# Fitting a nanobody to a response regulator receiver protein

This site on the response regulator receiver protein from Caldicellulosiruptor posed a mixed chemical problem: a binder had to cover hydrophobic side chains on helices and strands while accommodating nearby lysine, arginine and tyrosines. All structures and binding outcomes here were computed, with no measured affinities behind them.

Target sequence: MDGVSCKKILIVEDSRLSAQITAEILGKYGYCAEIVTTGEDAIERLKSRNDIDLILTDIELEGKIDGIETTYLIQQFSDIPILSRIKQEDSIF

Starting nanobody: EVQLVESGGGLVQAGESLRLSCAASGSLSYVLEVGWYRQPPGKQREGVAAIKIDGTIDYAESVKGRFAISKANAKNTVYLQMNSLRPEDTAVYYCKVDLLFSDYWGQGTQVTVSS

The two are predicted to dock like this:
Amino acid sequence: MDGVSCKKILIVEDSRLSAQITAEILGKYGYCAEIVTTGEDAIERLKSRNDIDLILTDIELEGKIDGIETTYLIQQFSDIPILSRIKQEDSIF
Amino acid sequence: EVQLVESGGGLVQAGESLRLSCAASGSLSYVLEVGWYRQPPGKQREGVAAIKIDGTIDYAESVKGRFAISKANAKNTVYLQMNSLRPEDTAVYYCKVDLLFSDYWGQGTQVTVSS
Repeated sequence: MDGVSCKKILIVEDSRLSAQITAEILGKYGYCAEIVTTGEDAIERLKSRNDIDLILTDIELEGKIDGIETTYLIQQFSDIPILSRIKQEDSIF
Repeated sequence: EVQLVESGGGLVQAGESLRLSCAASGSLSYVLEVGWYRQPPGKQREGVAAIKIDGTIDYAESVKGRFAISKANAKNTVYLQMNSLRPEDTAVYYCKVDLLFSDYWGQGTQVTVSS
């Protein structure tokens, strides 16, 4: 085991239960996960530390900005890949 | 639910190439991993190639340099390009998709490599 060298995934999800389940499953696959519940908090977290390897976000977020706007704003300052649950039937992969 | 349909298998001679396709449809979950497995005659099913949610690609040692996995997200399709085929690559090839709460297998497509 290589210590705590795991890829870190930021989960942007307004449902605490759903986010924790996702984090647990990602943990079984060897990832480290952090949870934020709003787009605003996601942006703040990404600006505070540069240690996130992947962002998972929902299209429908509580707060002042939704998942689409959150993605747009993050892309203005970050190259971290973002996966969204915008239209599951349009993109499974 | 997710449905997976493999295609592209067939009978080829050693040294030739085949391209397998796996078309996916359905479900509303993140894909944690997508990949190809194979079951040679009389043997256990084994992993061949996989793309993880973070973009990392893994290959079985026996296919490195000869096989290439790729995906086309707009087509919901994953591919396996198989070059320099050998008789020992003869197997039923299966597509597998791991989602958050379930995993799914395709029905398989036969690849037969004659010497």

Numbering runs sequentially along each chain, without an antibody scheme. In the starting model, the binder's Tyr30 (CDR1) and Ile53 (CDR2) lay against the target's strands, Leu100 and Phe101 (CDR3) met a helix, and Asp54 (CDR2) paired with target Lys7. Each step edited the parent, meaning the best binder design so far.

## 1. S29L, T56N and D98S

With S29L, T56N and D98S, the nanobody was predicted to bind much more weakly, and the parent stayed. Binder Thr56 had hydrogen-bonded to target Lys7, while Ser29 and Asp98 had only grazed target Ile92 and Tyr29, respectively. The variant could not be placed reliably, so the cause remained unclear.

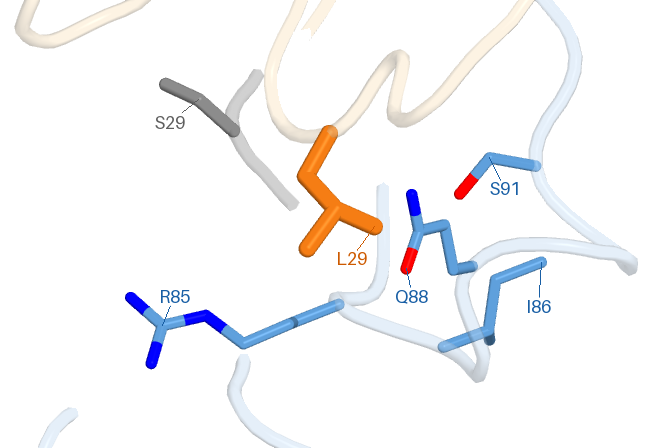
S29L is shown near target Arg85, Ile86, Gln88 and Ser91, with the old side chain gray, the new one orange and target residues blue. Here and below, any dashes link polar atoms that lie close in one sampled model; the description keeps to bonds found in a majority of the models.

## 2. L28H and L32I

The CDR1 edits L28H and L32I gave a design predicted to bind better, and both were carried forward. Binder Ile32 kept leucine's contact with target Tyr29 and also reached Leu26, suggesting that its branching suited this helical surface. Binder His28 gave up packing against target Gln88 and merely brushed Arg85, while framework Ala24 gained contact with target Ile92. Neither edit was tested alone.

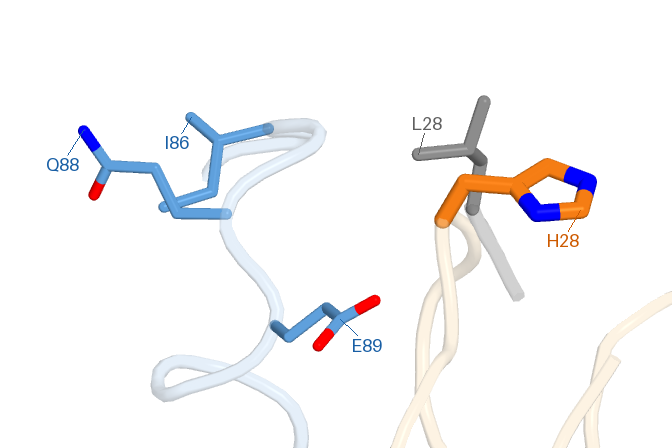
L28H is shown beside target Ile86, Gln88 and Glu89.

## 3. Y30F, V97M and F101Y

Tighter binding was predicted for Y30F, V97M and F101Y, which together made the new parent. Without the hydroxyl, binder Phe30 lost a hydrogen bond to the backbone of target Thr57, but kept Leu56, Leu83 and Arg85 and added Ser84. Ring packing may therefore have mattered more than that bond.

Binder Met97 still met target Phe93, and binder Tyr101 still covered target Ile21 and Ile25. Elsewhere, binder Ala24 left target Ile92 and Phe93, and binder Asp54 lost a hydrogen bond to target Tyr31. The contacts did not single out the source of the gain.

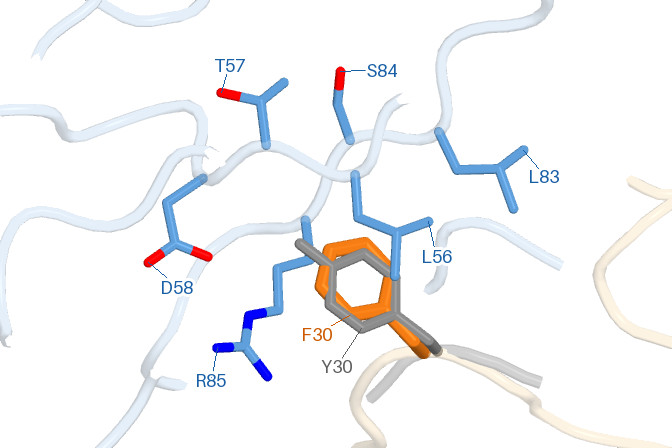
Y30F is shown among target Leu56, Thr57, Leu83, Ser84 and Arg85.

## 4. F30H and I53V

The F30H and I53V variant was predicted to bind far worse and was dropped. In the parent, binder Phe30 and Ile53 shared target Leu56 and Leu83, with Ile53 also reaching target Tyr31 and Leu54. No dependable pose emerged, but a more polar ring and a shorter aliphatic chain plausibly covered this hydrophobic patch poorly.

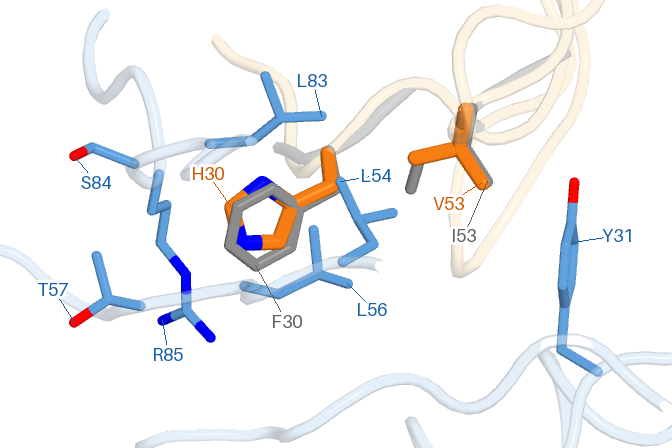
F30H and I53V are shown with target Tyr31, Leu54, Leu56 and Leu83.

## 5. D54L and L100F

Combining D54L with L100F made predicted binding much weaker, leaving the parent in place. Leucine could not reproduce the salt bridge from binder Asp54 to target Lys7, and phenylalanine may have been too bulky where binder Leu100 met target Thr22 and Ile25. The modelled complex was too uncertain to check either explanation.

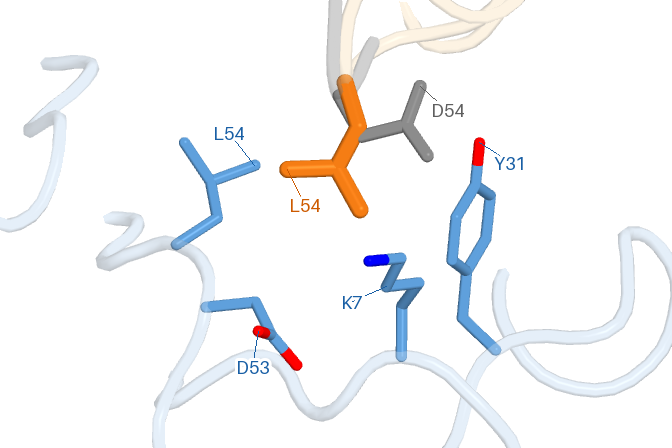
D54L is shown near target Lys7 and Tyr31.

## 6. F30L, L100V and Y101H

A design carrying F30L, L100V and Y101H was predicted to bind far more weakly and was set aside. Binder Leu30 retained only target Leu56, while Val100 and His101 scarcely reached target Ile25 and Ile21, respectively. Smaller side chains apparently thinned the packing on both strands and helix, despite new framework contacts with target Ile92 and Phe93.

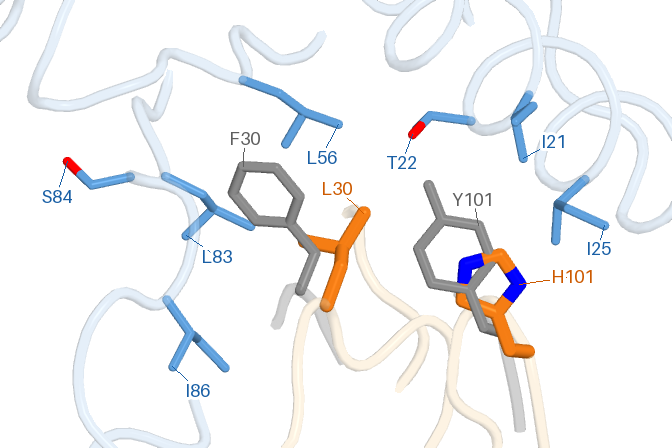
F30L and Y101H are shown with target Ile21, Ile25, Leu56 and Leu83.

## 7. F30P and D98S

After F30P and D98S, predicted binding was far worse, so neither was kept. Binder Pro30 lost target Leu83 and Ser84, and binder Ser98 lost aspartate's hydrogen bond to target Tyr29. The nanobody shifted, and its Ile53 left target Leu56. Proline's backbone constraint may have compounded the loss of the aromatic ring.

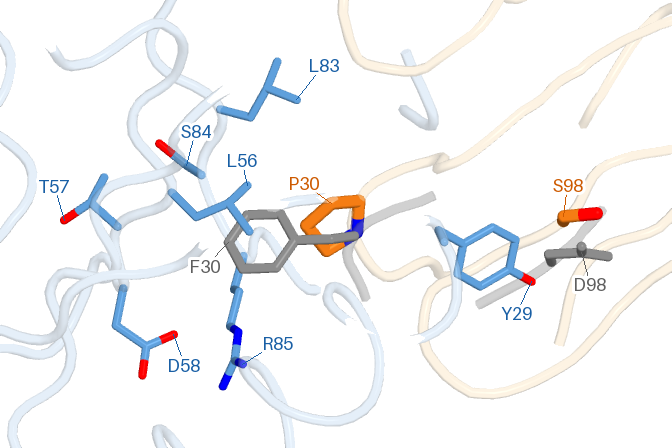
F30P and D98S are shown with target Tyr29, Leu56, Leu83 and Arg85.

## 8. V34W and D54W

Introducing V34W and D54W led to much weaker predicted binding, and the parent stood. Binder Val34 had only skimmed target Phe93, whereas binder Asp54 had paired with target Lys7 and rested against Tyr31. Lost charge pairing or crowding by either tryptophan could have been responsible, but there was no reliable pose to inspect.

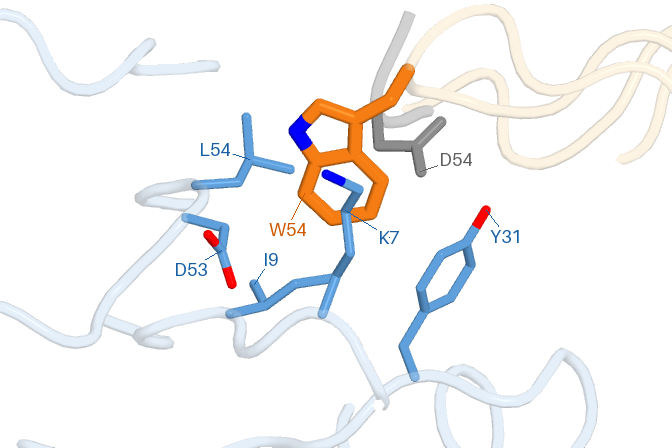
D54W is shown near target Lys7, Ile9 and Tyr31.

## 9. F30W and D98E

With F30W and D98E, the design was predicted to bind about as well as the parent, which was retained. Binder Trp30 kept phenylalanine's partners and added target Thr22 and Thr57. Binder Glu98 preserved the hydrogen bond to target Tyr29 but not the packing. The site seemed to accept a larger ring, although the pair brought no net benefit.

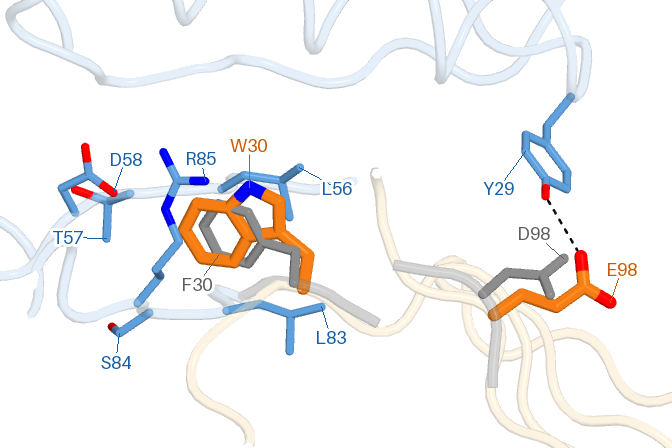
F30W and D98E are shown with target Tyr29, Leu56, Thr57 and Leu83.

## 10. H28L, S29W and V31L

The CDR1 variant H28L, S29W and V31L was predicted to bind much worse and was discarded. Binder Trp29 lay against target Arg85 and Gln88, but binder positions 28 and 31 lost their respective contacts with target Ser91 and Phe93. Binder Tyr101 also left target Ile21, although Asp54 regained its hydrogen bond to target Tyr31. Accommodating the indole may have disturbed its neighbours.

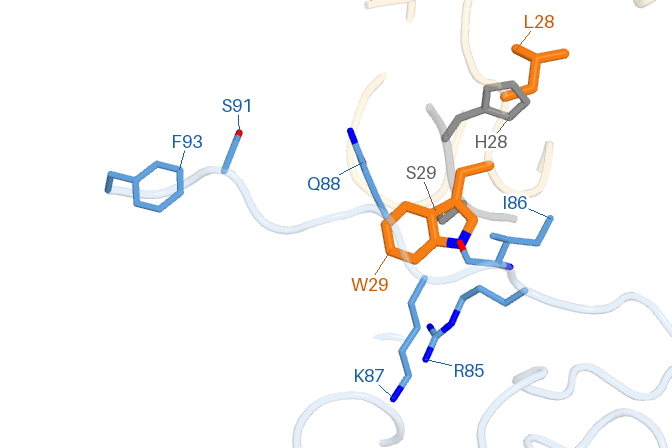
S29W and H28L are shown near target Arg85, Gln88, Ser91 and Phe93.

## 11. S29D and L99E

S29D and L99E produced a design predicted to bind more tightly, and it became the parent. Where serine had hardly reached target Arg85, binder Asp29 formed a salt bridge. Binder His28 also gained packing against target Gln88, and binder Asp54 a hydrogen bond to target Tyr31. Binder position 99 had no lasting contact before or after, making the new charge pair the likelier explanation, though it was not isolated.

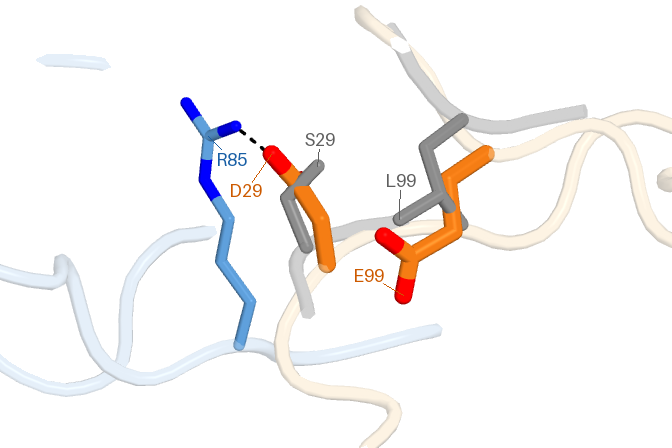
S29D and L99E are shown with target Arg85.

## 12. I32G, K52H and L100K

Predicted binding became far weaker with I32G, K52H and L100K, and none was adopted. Glycine removed the binder side chain that had covered target Leu26 and Tyr29, while lysine put a charge where leucine had met target Thr22 and Ile25. Either could have undermined helix packing, though the variant's placement was uncertain. Binder Lys52 had made only glancing contact with target Tyr31.

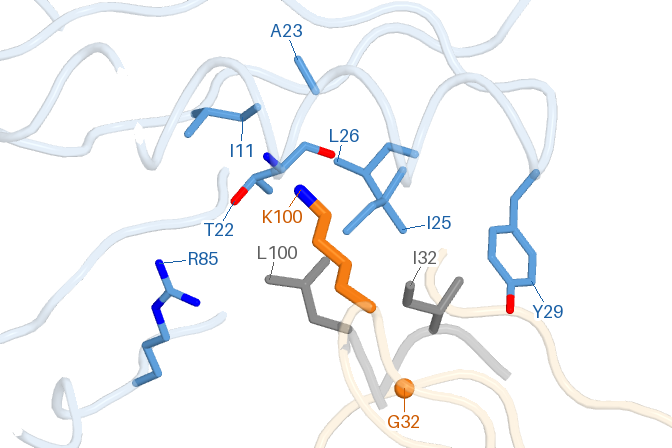
L100K and I32G are overlaid on the parent's pose near target Thr22, Ile25, Leu26 and Tyr29.

## 13. I32Q and Y101F

The nanobody with I32Q and Y101F was predicted to bind far worse, so the parent remained. No trustworthy pose was found. A polar amide at binder position 32 probably suited target Leu26 and Tyr29 poorly. Phenylalanine at binder position 101 had packed against target Ile25 in earlier designs, but its contribution here could not be excluded.

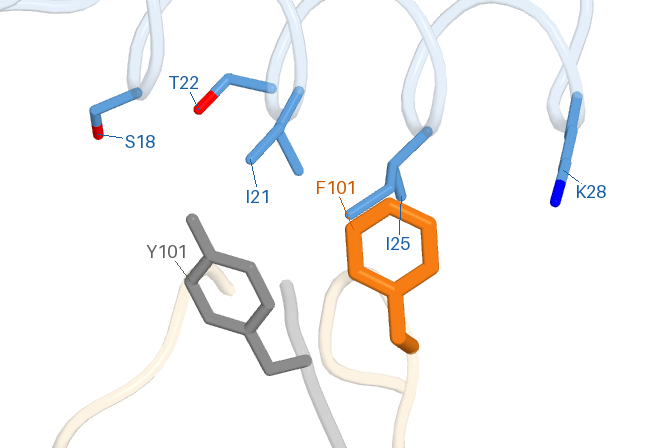
Y101F is overlaid on the parent's pose near target Ile21, Thr22 and Ile25.

## 14. H28L, I32L and Y101F

H28L, I32L and Y101F restored starting residues; the result was predicted to bind much more weakly and was not kept. The pose moved, binder Leu28 lost target Gln88, and binder Leu32 held target Tyr29 but lost Leu26. Binder Phe101 met both target Ile21 and Ile25. This agreed with step 2 in favoring His28 with Ile32, without separating the edits.

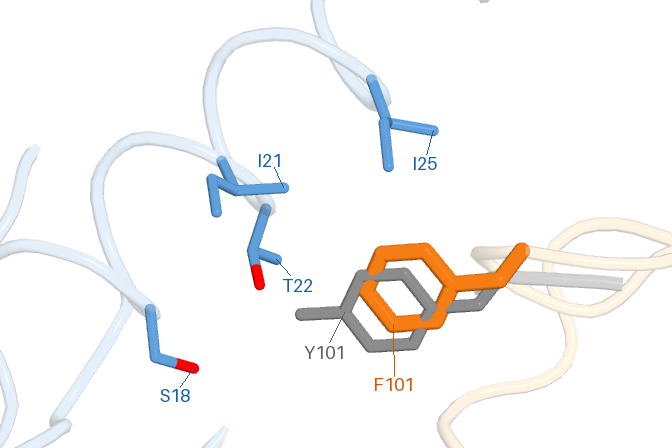
Y101F is shown beside target Ser18, Ile21, Thr22 and Ile25.

## 15. D29G and L100I

For D29G with L100I, the prediction was weaker binding, and the parent was unchanged. Binder Gly29 lost the salt bridge to target Arg85. Binder Ile100 added target Leu26, but binder His28 and Tyr101 lost target Gln88 and Ile25, respectively. These losses apparently outweighed the added packing, consistent with a useful role for Asp29.

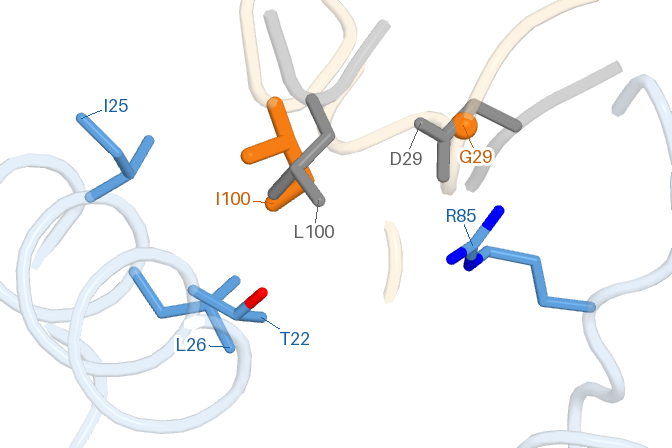
L100I and D29G are shown with target Thr22, Ile25, Leu26 and Arg85.

## 16. I53W and D98L

The I53W and D98L variant was predicted to bind far more weakly and was rejected. Tryptophan may have overfilled the space binder Ile53 occupied among target Tyr31, Leu54, Leu56 and Leu83, and leucine's side chain could not replace binder Asp98's hydrogen bond to target Tyr29. Without a credible pose, both remained inferences.

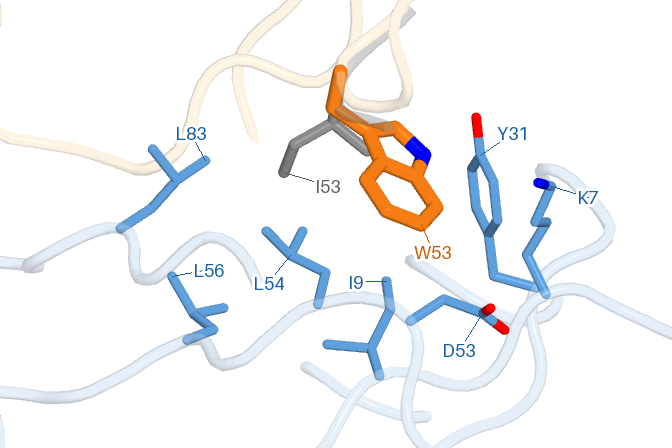
I53W is shown among target Tyr31, Leu54, Leu56 and Leu83.

## The resulting design and the target's preferences

The best design came from step 11 and was predicted to bind far better than the start, with a confidently modelled interface. It carried L28H, S29D, Y30F, L32I, V97M, L99E and F101Y.

Final sequence: EVQLVESGGGLVQAGESLRLSCAASGSHDFVIEVGWYRQPPGKQREGVAAIKIDGTIDYAESVKGRFAISKANAKNTVYLQMNSLRPEDTAVYYCKMDELYSDYWGQGTQVTVSS

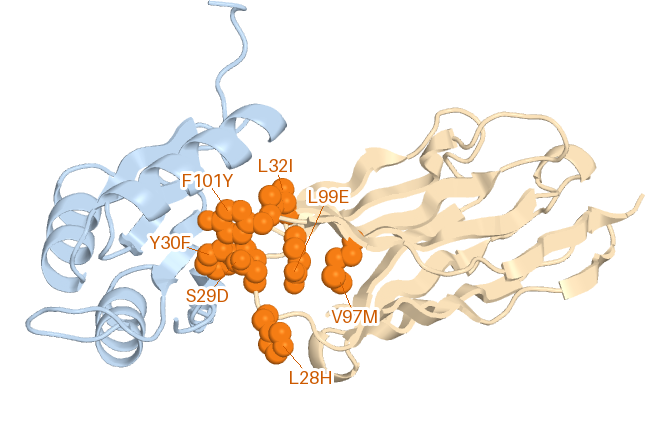
The final complex is shown with the target pale blue, the binder pale orange and side chains differing from the start as orange spheres.

The predictions favored a closely fitted hydrophobic centre. Against target Leu56 and Leu83, that meant a large aromatic ring at binder position 30 (phenylalanine, with tryptophan apparently tolerated) and isoleucine at 53. Along the target helix, it meant binder Ile32, Leu100 and Tyr101. Around this centre, they favored binder carboxylates with specific partners: Asp29 with target Arg85, Asp54 with target Lys7 and Tyr31, and Asp98 with target Tyr29. Binder His28 completed the edge at target Gln88.

Because edits always came in groups, the cautions for individual binder positions remained tentative. The predictions disfavored designs with smaller side chains at 30, glycine or glutamine at 32, a change of size at 53 or 100, a charge at 100, or no carboxylate at 29, 54 or 98.